Q: What is the target, and where does the binder sit on it?

A: It is a dynein light chain from Echinostomatoidea flukes. The binder, an antibody Fv, faces its N-terminal tail and a neighbouring acidic helix. All structures and outcomes here are computed, and none has been tested by experiment.

Q: Here are the sequences, numbered sequentially along each chain rather than by an antibody convention.

Target: MDETSAVVQGCTMSDEMLEDAVFTAAEAMEKFEQNRDVATYIKREFDRKHSETWHCIVGRDYGSFISHEAEHFVDFKSGDRAVLLYRTC

Starting design: VH: QVQLVQSGAEVKKPGSSVKVSCKASGGSSIILGDSWVRQAPGQGLEWMGGIRRLLGLRNYAQKFQGRVTITADESTSTAYMELSSLRSEDTAVYYCARRYYDYEHGRRGAVWGQGTMVTVSS VL: QSVLTQPPSVSGAPGQRVTISCTGGNSNIEKWEPVHWYQQLPGAAPKLLIYGYNPDNSGVPDRFSGSQSGTSASLAITGLQADDEADYYCQSGGRKTKDAFFGGGTQLTVL

Here is the predicted structure of the unmutated complex.
């Protein structure tokens, strides 16, 4: 609880938004075991805090290539799971 | 509660270097970043540079690029700022500041050191 | 010259409301780049007053509030008190450069 472990793979968002993403993911992973539920939690929190429309993918082994709104993208590892979070429109 | 204690005042000659320390103690908050800010007598605050902890990156204001080095020693919870090629206009109070995340209240905060007076005179 | 522009001074009588503006160029204050406010009492180190990203600022009376729209931000102080006499600085940053910038500071006088 005292320390969030995250390795940033790519990021174009502000530092505060990046910090929010990491902390929200840590909270979601504490509350939920299923990756779908983790991703849902993160997406909903970001829609609420940072205006719609956000998309989130959580998993251990996947490839991705997406288009996103400028400066609204982060890809990071939290423990053994990757989190992809980005905004469109 | 995090506290930042800085090293003592220094008097330096032009052309020399100064290294100011900033030791953190207490607190269970997550460290988000450290910044160094100076204030010349009678003047406003001027950001010099900082460390962004989640990215592991250092950034320096363009004005100080090439003259300032910001480092940290995790084992002693101490950050350092070194400014080289000192000039009289570098006379100022130098502050360290830390941004943190307070898990207890679910919010961000910042704390400043007491300041270190650096006087550059011949 | 400061990248963020603040009025050099403002004044008000006890009990009144004052505002301090903070205006940047197109790239310094954006709709999602937060603006933070610091109070510096005479002879003291600066202290965080308003953290622009989060509305809850521990240890700060409700009579201090920050707002931000477009390329400008404002600090409002209601119920002005003698103890509010201080210098106030805004701070923001560049999204691409990740540099931080302070405003030039505003000296608040309580008449």
């Amino acid at each position: 609880m005292d320390e969030t472990s995250a390795v940033v793979q790519g990021c174009t968002m502000s530092d505060e938004m990046l910090e929010d993403a990491v902390f929200t993911a840590a909270e979601a992973m504490e509350k939920f075991e299923q990756n779908r539920d983790v991703a849902t939690y993160i997406k909903r929190e970001f829609d609420r805090k940072h205006s719609e429309t956000w998309h989130c993918i959580v998993g251990r082994d996947y490839g991705s290539f997406i288009s996103h709104e400028a400066e609204h993208f982060v890809d990071f590892k939290s423990g053994d799971r990757a989190v992809l979070l980005y905004r469109t429109c | 509660q995090v506290q930042l204690v800085q090293s003592g005042a220094e008097v330096k000659k032009p052309g020399s270097s100064v290294k100011v320390s900033c030791k953190a103690s207490g607190g269970s908050s997550i460290i988000l970043g450290d910044s160094w800010v100076r204030q010349a007598p009678g003047q406003g605050l001027e950001w010099m540079g900082g460390i962004r902890r989640l990215l592991g990156l250092r950034n320096y204001a363009q004005k100080f690029q090439g003259r300032v080095t910001i480092t940290a020693d995790e084992s002693t919870s101490t950050a350092y700022m070194e400014l080289s090629s000192l000039r009289s206009e570098d006379t100022a109070v130098y502050y360290c500041a830390r941004r943190y995340y307070d898990y207890e209240h679910g919010r961000r905060g910042a704390v400043w050191g007491q300041g270190t007076m650096v006087t550059v005179s011949s | 010259q400061s990248v963020l522009t603040q009025p050099p001074s403002v004044s008000g009588a006890p009990g009144q409301r004052v505002t301090i503006s903070c205006t940047g160029g197109n790239s310094n204050i954006e709709k999602w780049e937060p603006v933070h406010w610091y109070q510096q009492l005479p002879g003291a180190a600066p202290k965080l007053l308003i953290y622009g990203y989060n509305p809850d600022n521990s240890g700060v009376p409700d009579r201090f509030s920050g707002s931000q729209s477009g390329t400008s931000a404002s600090l409002a102080i209601t119920g002005l008190q003698a103890d509010d006499e201080a210098d106030y600085y805004c701070q923001s940053g560049g999204r691409k450069t990740k540099d931080a910038f302070f405003g030039g500071g505003t000296q608040l006088t309580v008449l």

Each trial is compared with the parent, the best design so far. The first changes light-chain tyrosine 53 to serine and lysine 98 to arginine. Is that an improvement or a regression?

A: Neither; it is predicted to perform on par, so the parent stays. In CDR-L2, Ser53 gives up tyrosine's packing and hydrogen bonds with target Asp20 and His50 but bonds to Glu16. In CDR-L3, Arg98 keeps lysine's salt bridge to target Asp15.

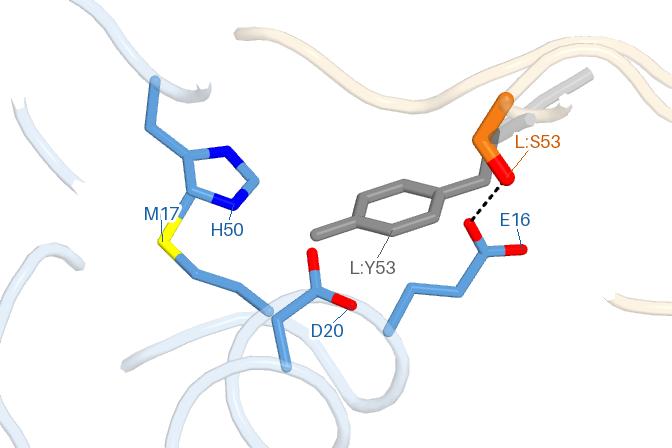
Light-chain tyrosine 53 to serine near target Glu16, Asp20 and His50, with the old side chain gray, the new orange and target residues blue. In every panel, a dashed line is a polar contact in that particular model; the text goes by what most predictions agree on, which may be fewer bonds.

Q: True or false: changing heavy-chain leucine 54 to valine, tyrosine 101 to phenylalanine and tyrosine 103 to glycine strengthens binding.

A: False; predicted binding gets weaker. In the parent, CDR-H2's Leu54 rests against target Glu19, while in CDR-H3 Tyr101 lies on target Phe23 and Tyr103 touches Met1 and Thr4. Trimming them may cost contact, but the variant has no reliable pose to confirm that.

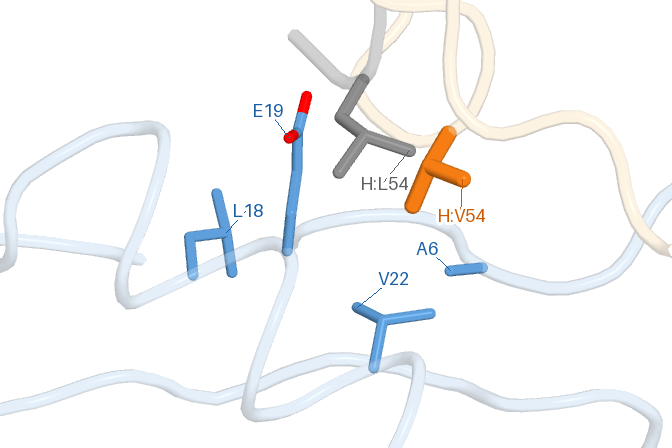
Heavy-chain leucine 54 to valine near target Leu18, Glu19 and Val22.

Q: With heavy-chain serine 29 to tyrosine and arginine 52 to tyrosine, is the binder a weaker or stronger partner?

A: Stronger, the prediction suggests, and it becomes the parent. In CDR-H1, Tyr29 reaches target Met1, where serine had no steady contact. In CDR-H2, Tyr52 trades arginine's salt bridge with target Asp15 for packing against it and a hydrogen bond to Glu19. The pose also shifts, so credit cannot be divided.

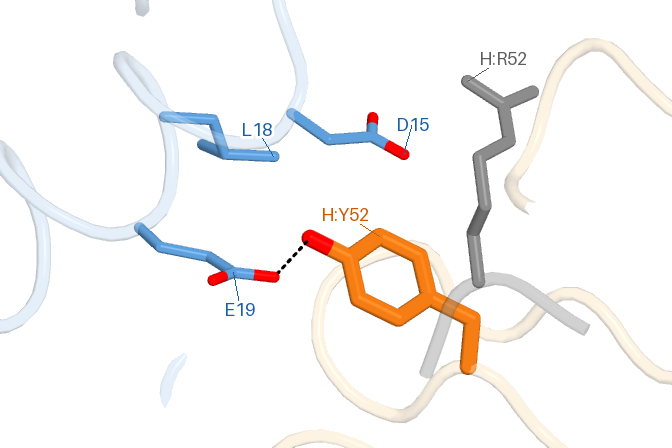
Heavy-chain arginine 52 to tyrosine near target Asp15, Leu18 and Glu19.

Q: Evaluate heavy-chain tyrosine 52 to phenylalanine, leucine 55 to methionine and arginine 98 to phenylalanine.

A: It is predicted to underperform the parent. Phe52 still packs but lacks the hydroxyl that bonded to target Glu19, a plausible cost. Its CDR-H2 neighbour Met55 covers target Val8 and Leu18 as leucine did. Position 98, in CDR-H3, has no steady contact either way, and the pose moves.

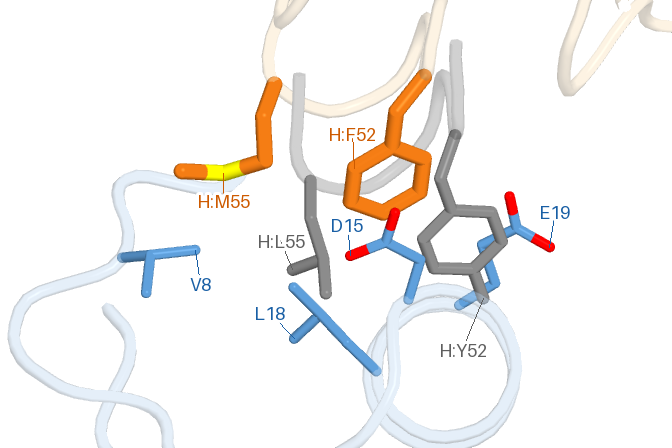
Heavy-chain tyrosine 52 to phenylalanine and leucine 55 to methionine near target Val8, Asp15, Leu18 and Glu19, with the old binder laid onto the new pose.

Q: Imagine heavy-chain tyrosine 52 to asparagine, arginine 99 to asparagine and tyrosine 101 to phenylalanine. How would affinity compare?

A: Predicted affinity is far lower, with no dependable pose. The parent holds target Glu19 through Tyr52's hydrogen bond and a salt bridge from CDR-H3's Arg99; short, neutral asparagines may replace neither. Phe101 retains the kind of ring that met target Phe23.

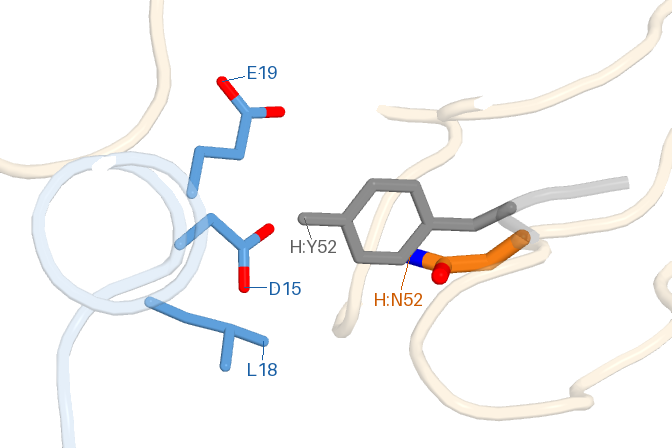
Heavy-chain tyrosine 52 to asparagine near target Asp15, Leu18 and Glu19.

Q: Do heavy-chain isoleucine 31 to proline and leucine 54 to tyrosine, with light-chain tryptophan 32 to valine, bring improvement or regression?

A: A large predicted regression. In the parent, Ile31 of CDR-H1 touches target Glu3, Leu54 nestles against Leu18, Glu19 and Val22, and Trp32 of CDR-L1 meets Ser14. Proline could distort its loop and tyrosine could crowd the helix, but the pose is too uncertain to tell.

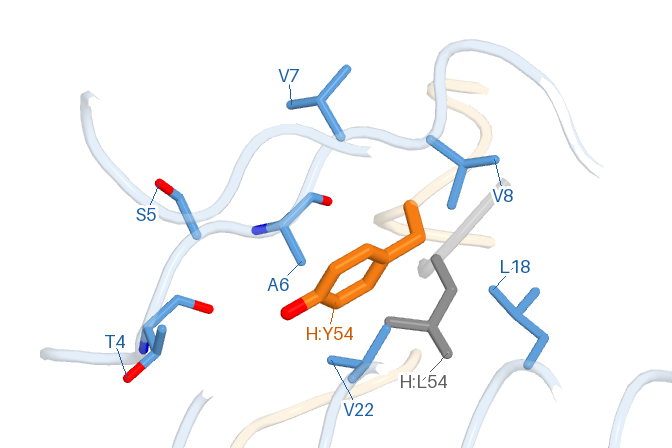
Heavy-chain leucine 54 to tyrosine near target Val8, Leu18 and Val22, with the variant laid onto the parent's pose.

Q: True or false: heavy-chain tyrosine 103 to lysine, with light-chain proline 34 to serine and lysine 98 to arginine, strengthens binding.

A: True, predicted binding improves, and this is the new parent. Where tyrosine only grazed the target, Lys103 forms a salt bridge to Asp2 and a hydrogen bond to Thr4. Ser34 in CDR-L1 bonds to target Glu16, and Arg98 pairs with Asp15; neither position had steady contact in the parent. All three plausibly suit an acidic surface.

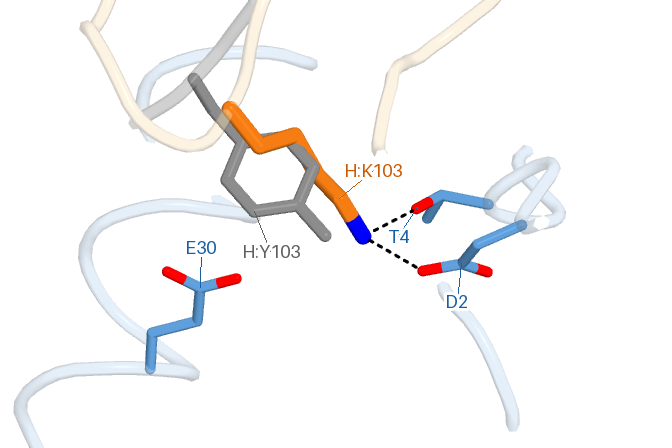
Heavy-chain tyrosine 103 to lysine near target Asp2, Thr4 and Glu30.

Q: Do heavy-chain arginine 108 to serine, with light-chain tyrosine 53 to glycine and arginine 95 to valine, make a weaker or stronger partner?

A: Much weaker, by prediction. Arg108 in CDR-H3 bridges target Glu19 and Asp20, bonds to the Glu16 backbone and lies on Phe23; serine does none of this. Val95 in CDR-L3 loses a salt bridge to target Glu71, while position 53 has little contact before or after. Lost positive charge is a likely cause.

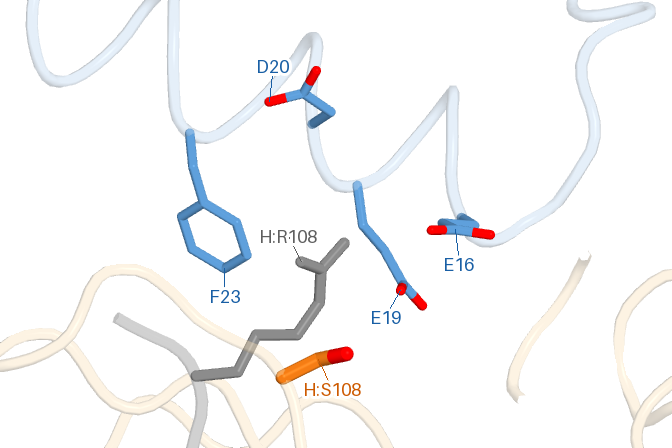
Heavy-chain arginine 108 to serine near target Glu16, Glu19, Asp20 and Phe23.

Q: Evaluate heavy-chain arginine 108 to tryptophan with light-chain arginine 95 to threonine.

A: It is expected to fall far short of the parent. Trp108 keeps the packing on target Phe23 but loses the salt bridges, and Thr95 touches target Asp15 instead of pairing with Glu71. Bulk apparently cannot stand in for these charges.

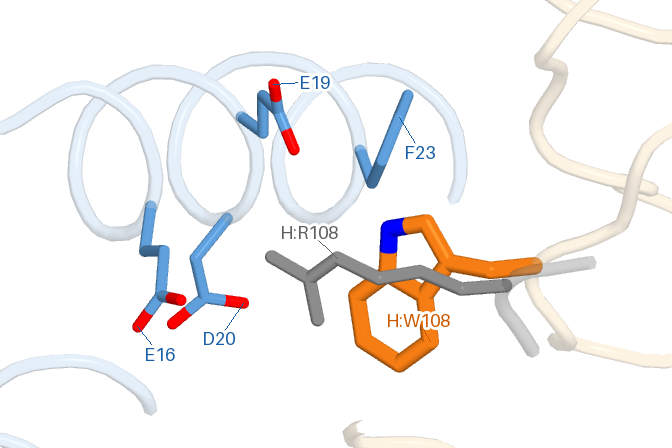
Heavy-chain arginine 108 to tryptophan near target Glu16, Glu19, Asp20 and Phe23.

Q: Imagine only heavy-chain tyrosine 52 to asparagine and arginine 108 to serine. What happens to affinity?

A: It is modelled as far lower. Asn52 bonds to target Asp15 but loses tyrosine's packing and its bond to Glu19, while Ser108 has no steady contact. The pose shifts. Light-chain Arg95 is intact here, which points to the importance of this heavy-chain pair.

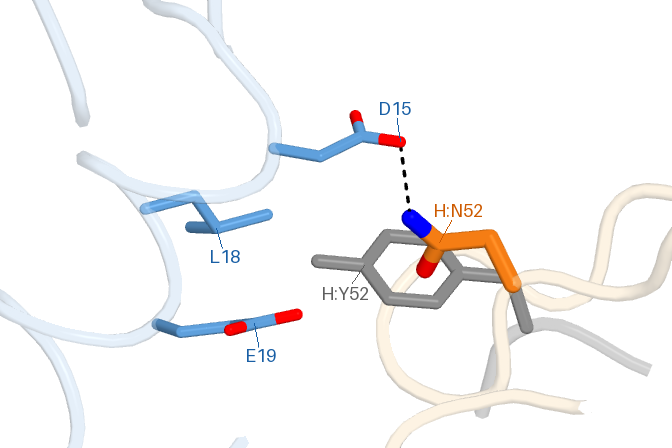
Heavy-chain tyrosine 52 to asparagine beside target Asp15, Leu18 and Glu19.

Q: Is heavy-chain tyrosine 52 to histidine and tyrosine 101 to serine, plus light-chain serine 34 to valine, an improvement or a regression?

A: A predicted regression. His52 only brushes the target, without tyrosine's hydrogen bonds. Ser101 loses the packing on target Phe23 and a bond to Glu27, and Val34 has no hydroxyl for Glu16. Any of these losses could contribute.

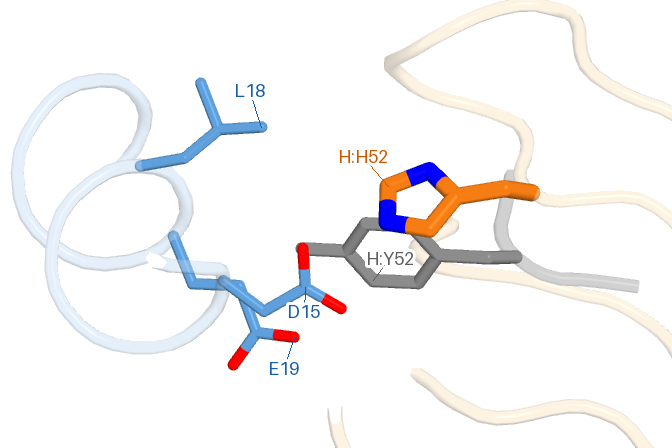
Heavy-chain tyrosine 52 to histidine near target Asp15, Leu18 and Glu19.

Q: True or false: heavy-chain isoleucine 30 to phenylalanine and leucine 55 to isoleucine strengthen binding.

A: False; computed binding weakens. In a shifted pose, CDR-H1's Phe30 meets target Phe23 rather than Thr4. Ile55 loses target Val8 and scarcely reaches Leu18, suggesting that shape matters at this hydrophobic patch.

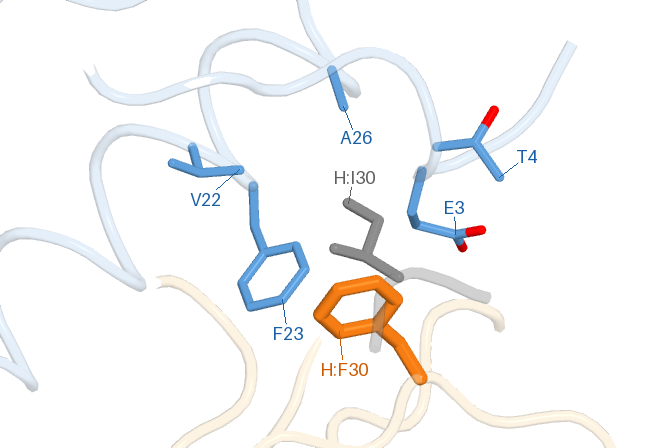
Heavy-chain isoleucine 30 to phenylalanine near target Glu3, Thr4 and Phe23.

Q: Is the binder weaker or stronger with heavy-chain isoleucine 31 to asparagine and glycine 56 to arginine, plus light-chain alanine 100 to isoleucine?

A: Stronger in the prediction, so it becomes the parent. Asn31 loses isoleucine's contact with target Glu3, Arg56 in CDR-H2 merely skims target Ala6 and Val7, and position 100 in CDR-L3 still has no steady contact. The contacts do not explain the gain.

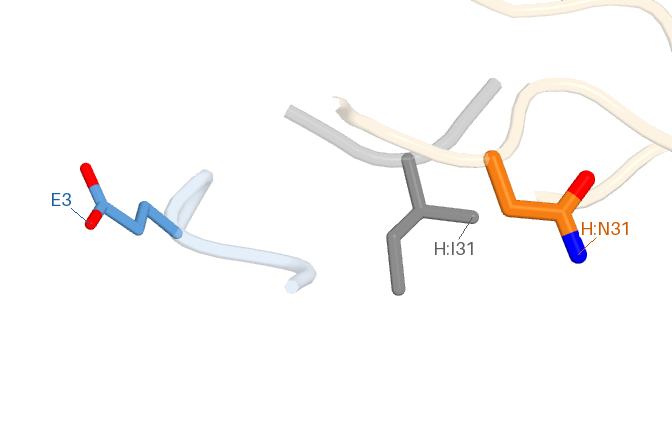
Heavy-chain isoleucine 31 to asparagine near target Glu3.

Q: Evaluate heavy-chain arginine 99 to lysine and glycine 106 to arginine, with light-chain asparagine 57 to histidine.

A: It is predicted to outperform the parent and replaces it. Arg106 in CDR-H3 adds packing and a salt bridge with target Glu27, beyond glycine's reach. CDR-H1 also gains hydrogen bonds to target Met1 and Glu3. These may outweigh Lys99 dropping the salt bridge to target Glu19. Position 57 in CDR-L2 remains without steady contact.

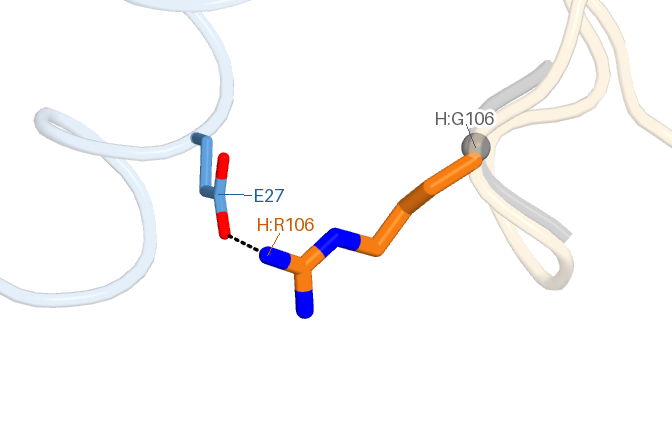
Heavy-chain glycine 106 to arginine near target Glu27.

Q: Imagine heavy-chain glycine 26 to leucine and arginine 53 to aspartate, with light-chain arginine 98 to tyrosine. How does affinity compare?

A: Expected affinity is far lower. Leu26 packs more closely on target Met1, but CDR-H1 loses hydrogen bonds to the tail. Asp53 in CDR-H2 forfeits the salt bridge to target Asp2, and Tyr98 the one to Asp15. Bringing negative charge toward an acidic surface probably adds to the cost.

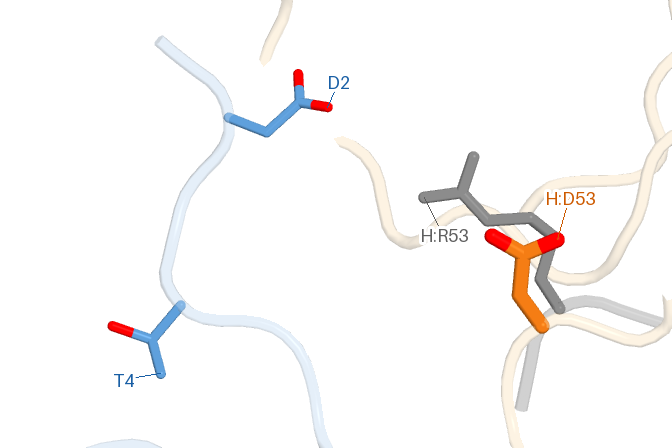
Heavy-chain arginine 53 to aspartate near target Asp2 and Thr4.

Q: Are heavy-chain tyrosine 29 to phenylalanine, tyrosine 52 to asparagine and arginine 108 to serine an improvement or a regression?

A: A regression, as modelled. The pose shifts, and Phe29 loses the packing and backbone bonds that tyrosine made with the target's tail. Asn52 bonds only to target Asp15, and Ser108 hardly reaches Glu19. Heavy-chain Lys99 picks up a salt bridge to that glutamate, apparently too little to compensate.

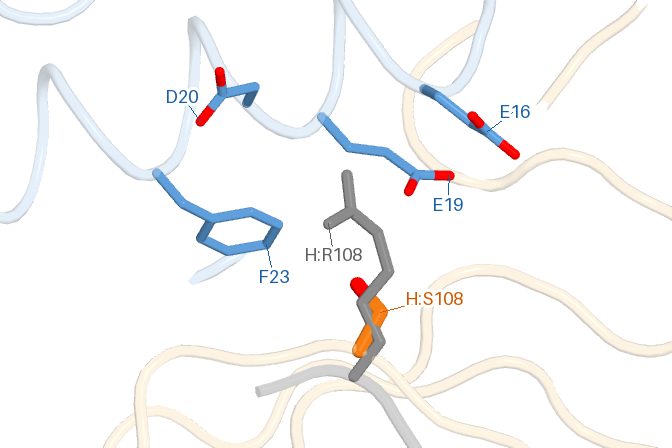
Heavy-chain arginine 108 to serine beside target Glu16, Glu19, Asp20 and Phe23.

Q: True or false: heavy-chain glycine 27 to glutamate and leucine 54 to phenylalanine, with light-chain glutamate 33 to tyrosine, strengthen binding.

A: False; predicted binding is much weaker. Phe54 extends leucine's contacts to target Phe23, and Tyr33 in CDR-L1 removes a negative charge near target Asp15 and Glu16 while bonding to Glu71. But the pose shifts, and CDR-H1 loses its hold on target Met1, including glycine's backbone bond. The new glutamate or the larger ring may be responsible.

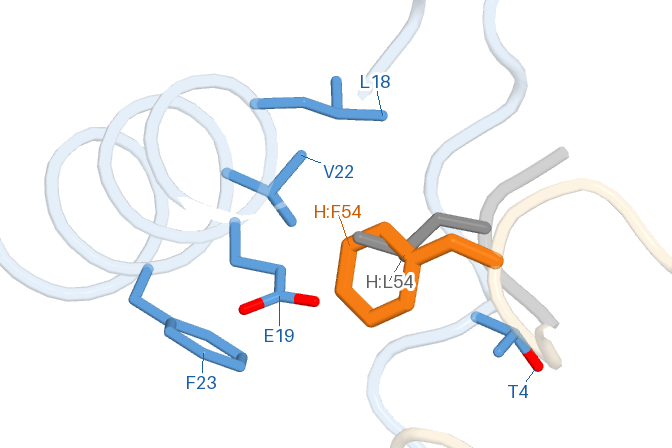
Heavy-chain leucine 54 to phenylalanine near target Leu18, Glu19, Val22 and Phe23.

Q: Do heavy-chain isoleucine 30 to leucine and arginine 53 to tyrosine make a weaker or stronger partner?

A: Apparently neither; the prediction is about level and the parent stays. Leu30 keeps target Phe23 and touches Glu3 instead of Thr4. Tyr53 loses the salt bridge to target Asp2, and some CDR-H1 hydrogen bonds to the tail disappear, so those contacts seem dispensable here.

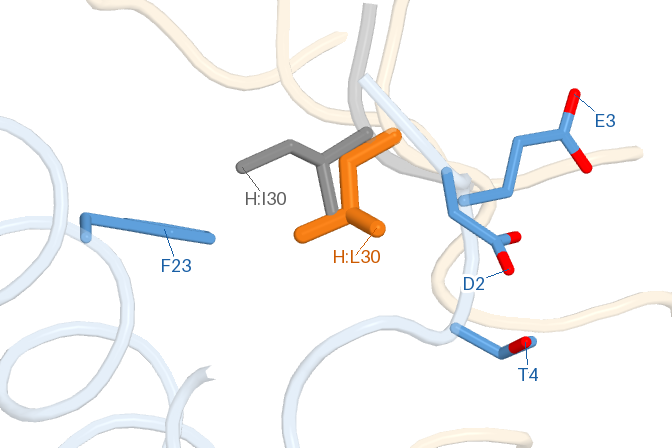
Heavy-chain isoleucine 30 to leucine near target Glu3, Thr4 and Phe23.

Q: Which design is best overall?

A: The parent that gained heavy-chain Arg106, predicted to bind far better than the start, with a confidently modelled interface. It also carries heavy-chain Tyr29, Asn31, Tyr52, Arg56, Lys99 and Lys103, and light-chain Ser34, His57, Arg98 and Ile100.

Final design: VH: QVQLVQSGAEVKKPGSSVKVSCKASGGSYINLGDSWVRQAPGQGLEWMGGIYRLLRLRNYAQKFQGRVTITADESTSTAYMELSSLRSEDTAVYYCARKYYDKEHRRRGAVWGQGTMVTVSS VL: QSVLTQPPSVSGAPGQRVTISCTGGNSNIEKWESVHWYQQLPGAAPKLLIYGYNPDHSGVPDRFSGSQSGTSASLAITGLQADDEADYYCQSGGRKTRDIFFGGGTQLTVL

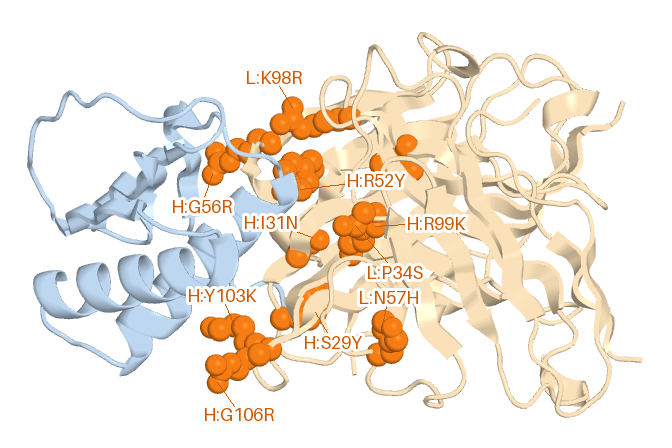
The final complex, with the target pale blue, the binder pale orange and side chains that differ from the start as orange spheres.

Q: What does this target want from a binder?

A: The predictions favor long, positive side chains facing its acids: heavy-chain Arg108 at target Glu19 and Asp20, heavy-chain Arg106 at Glu27, heavy-chain Lys103 at Glu3 and Glu30, and light-chain Arg98 at Asp15. They favor hydroxyls on heavy-chain Tyr52 and light-chain Ser34, for target Glu19 and Glu16 respectively.

For packing, they favor heavy-chain Leu54 and Leu55 over target Val8, Leu18 and Val22, heavy-chain Tyr101 and an aliphatic residue 30 against target Phe23, and heavy-chain Tyr29 along the tail.

They disfavor replacing heavy-chain Tyr52 or Arg108, reshaping those leucines, or adding acids near the tail. Since changes always come in groups, each single-residue preference remains an inference.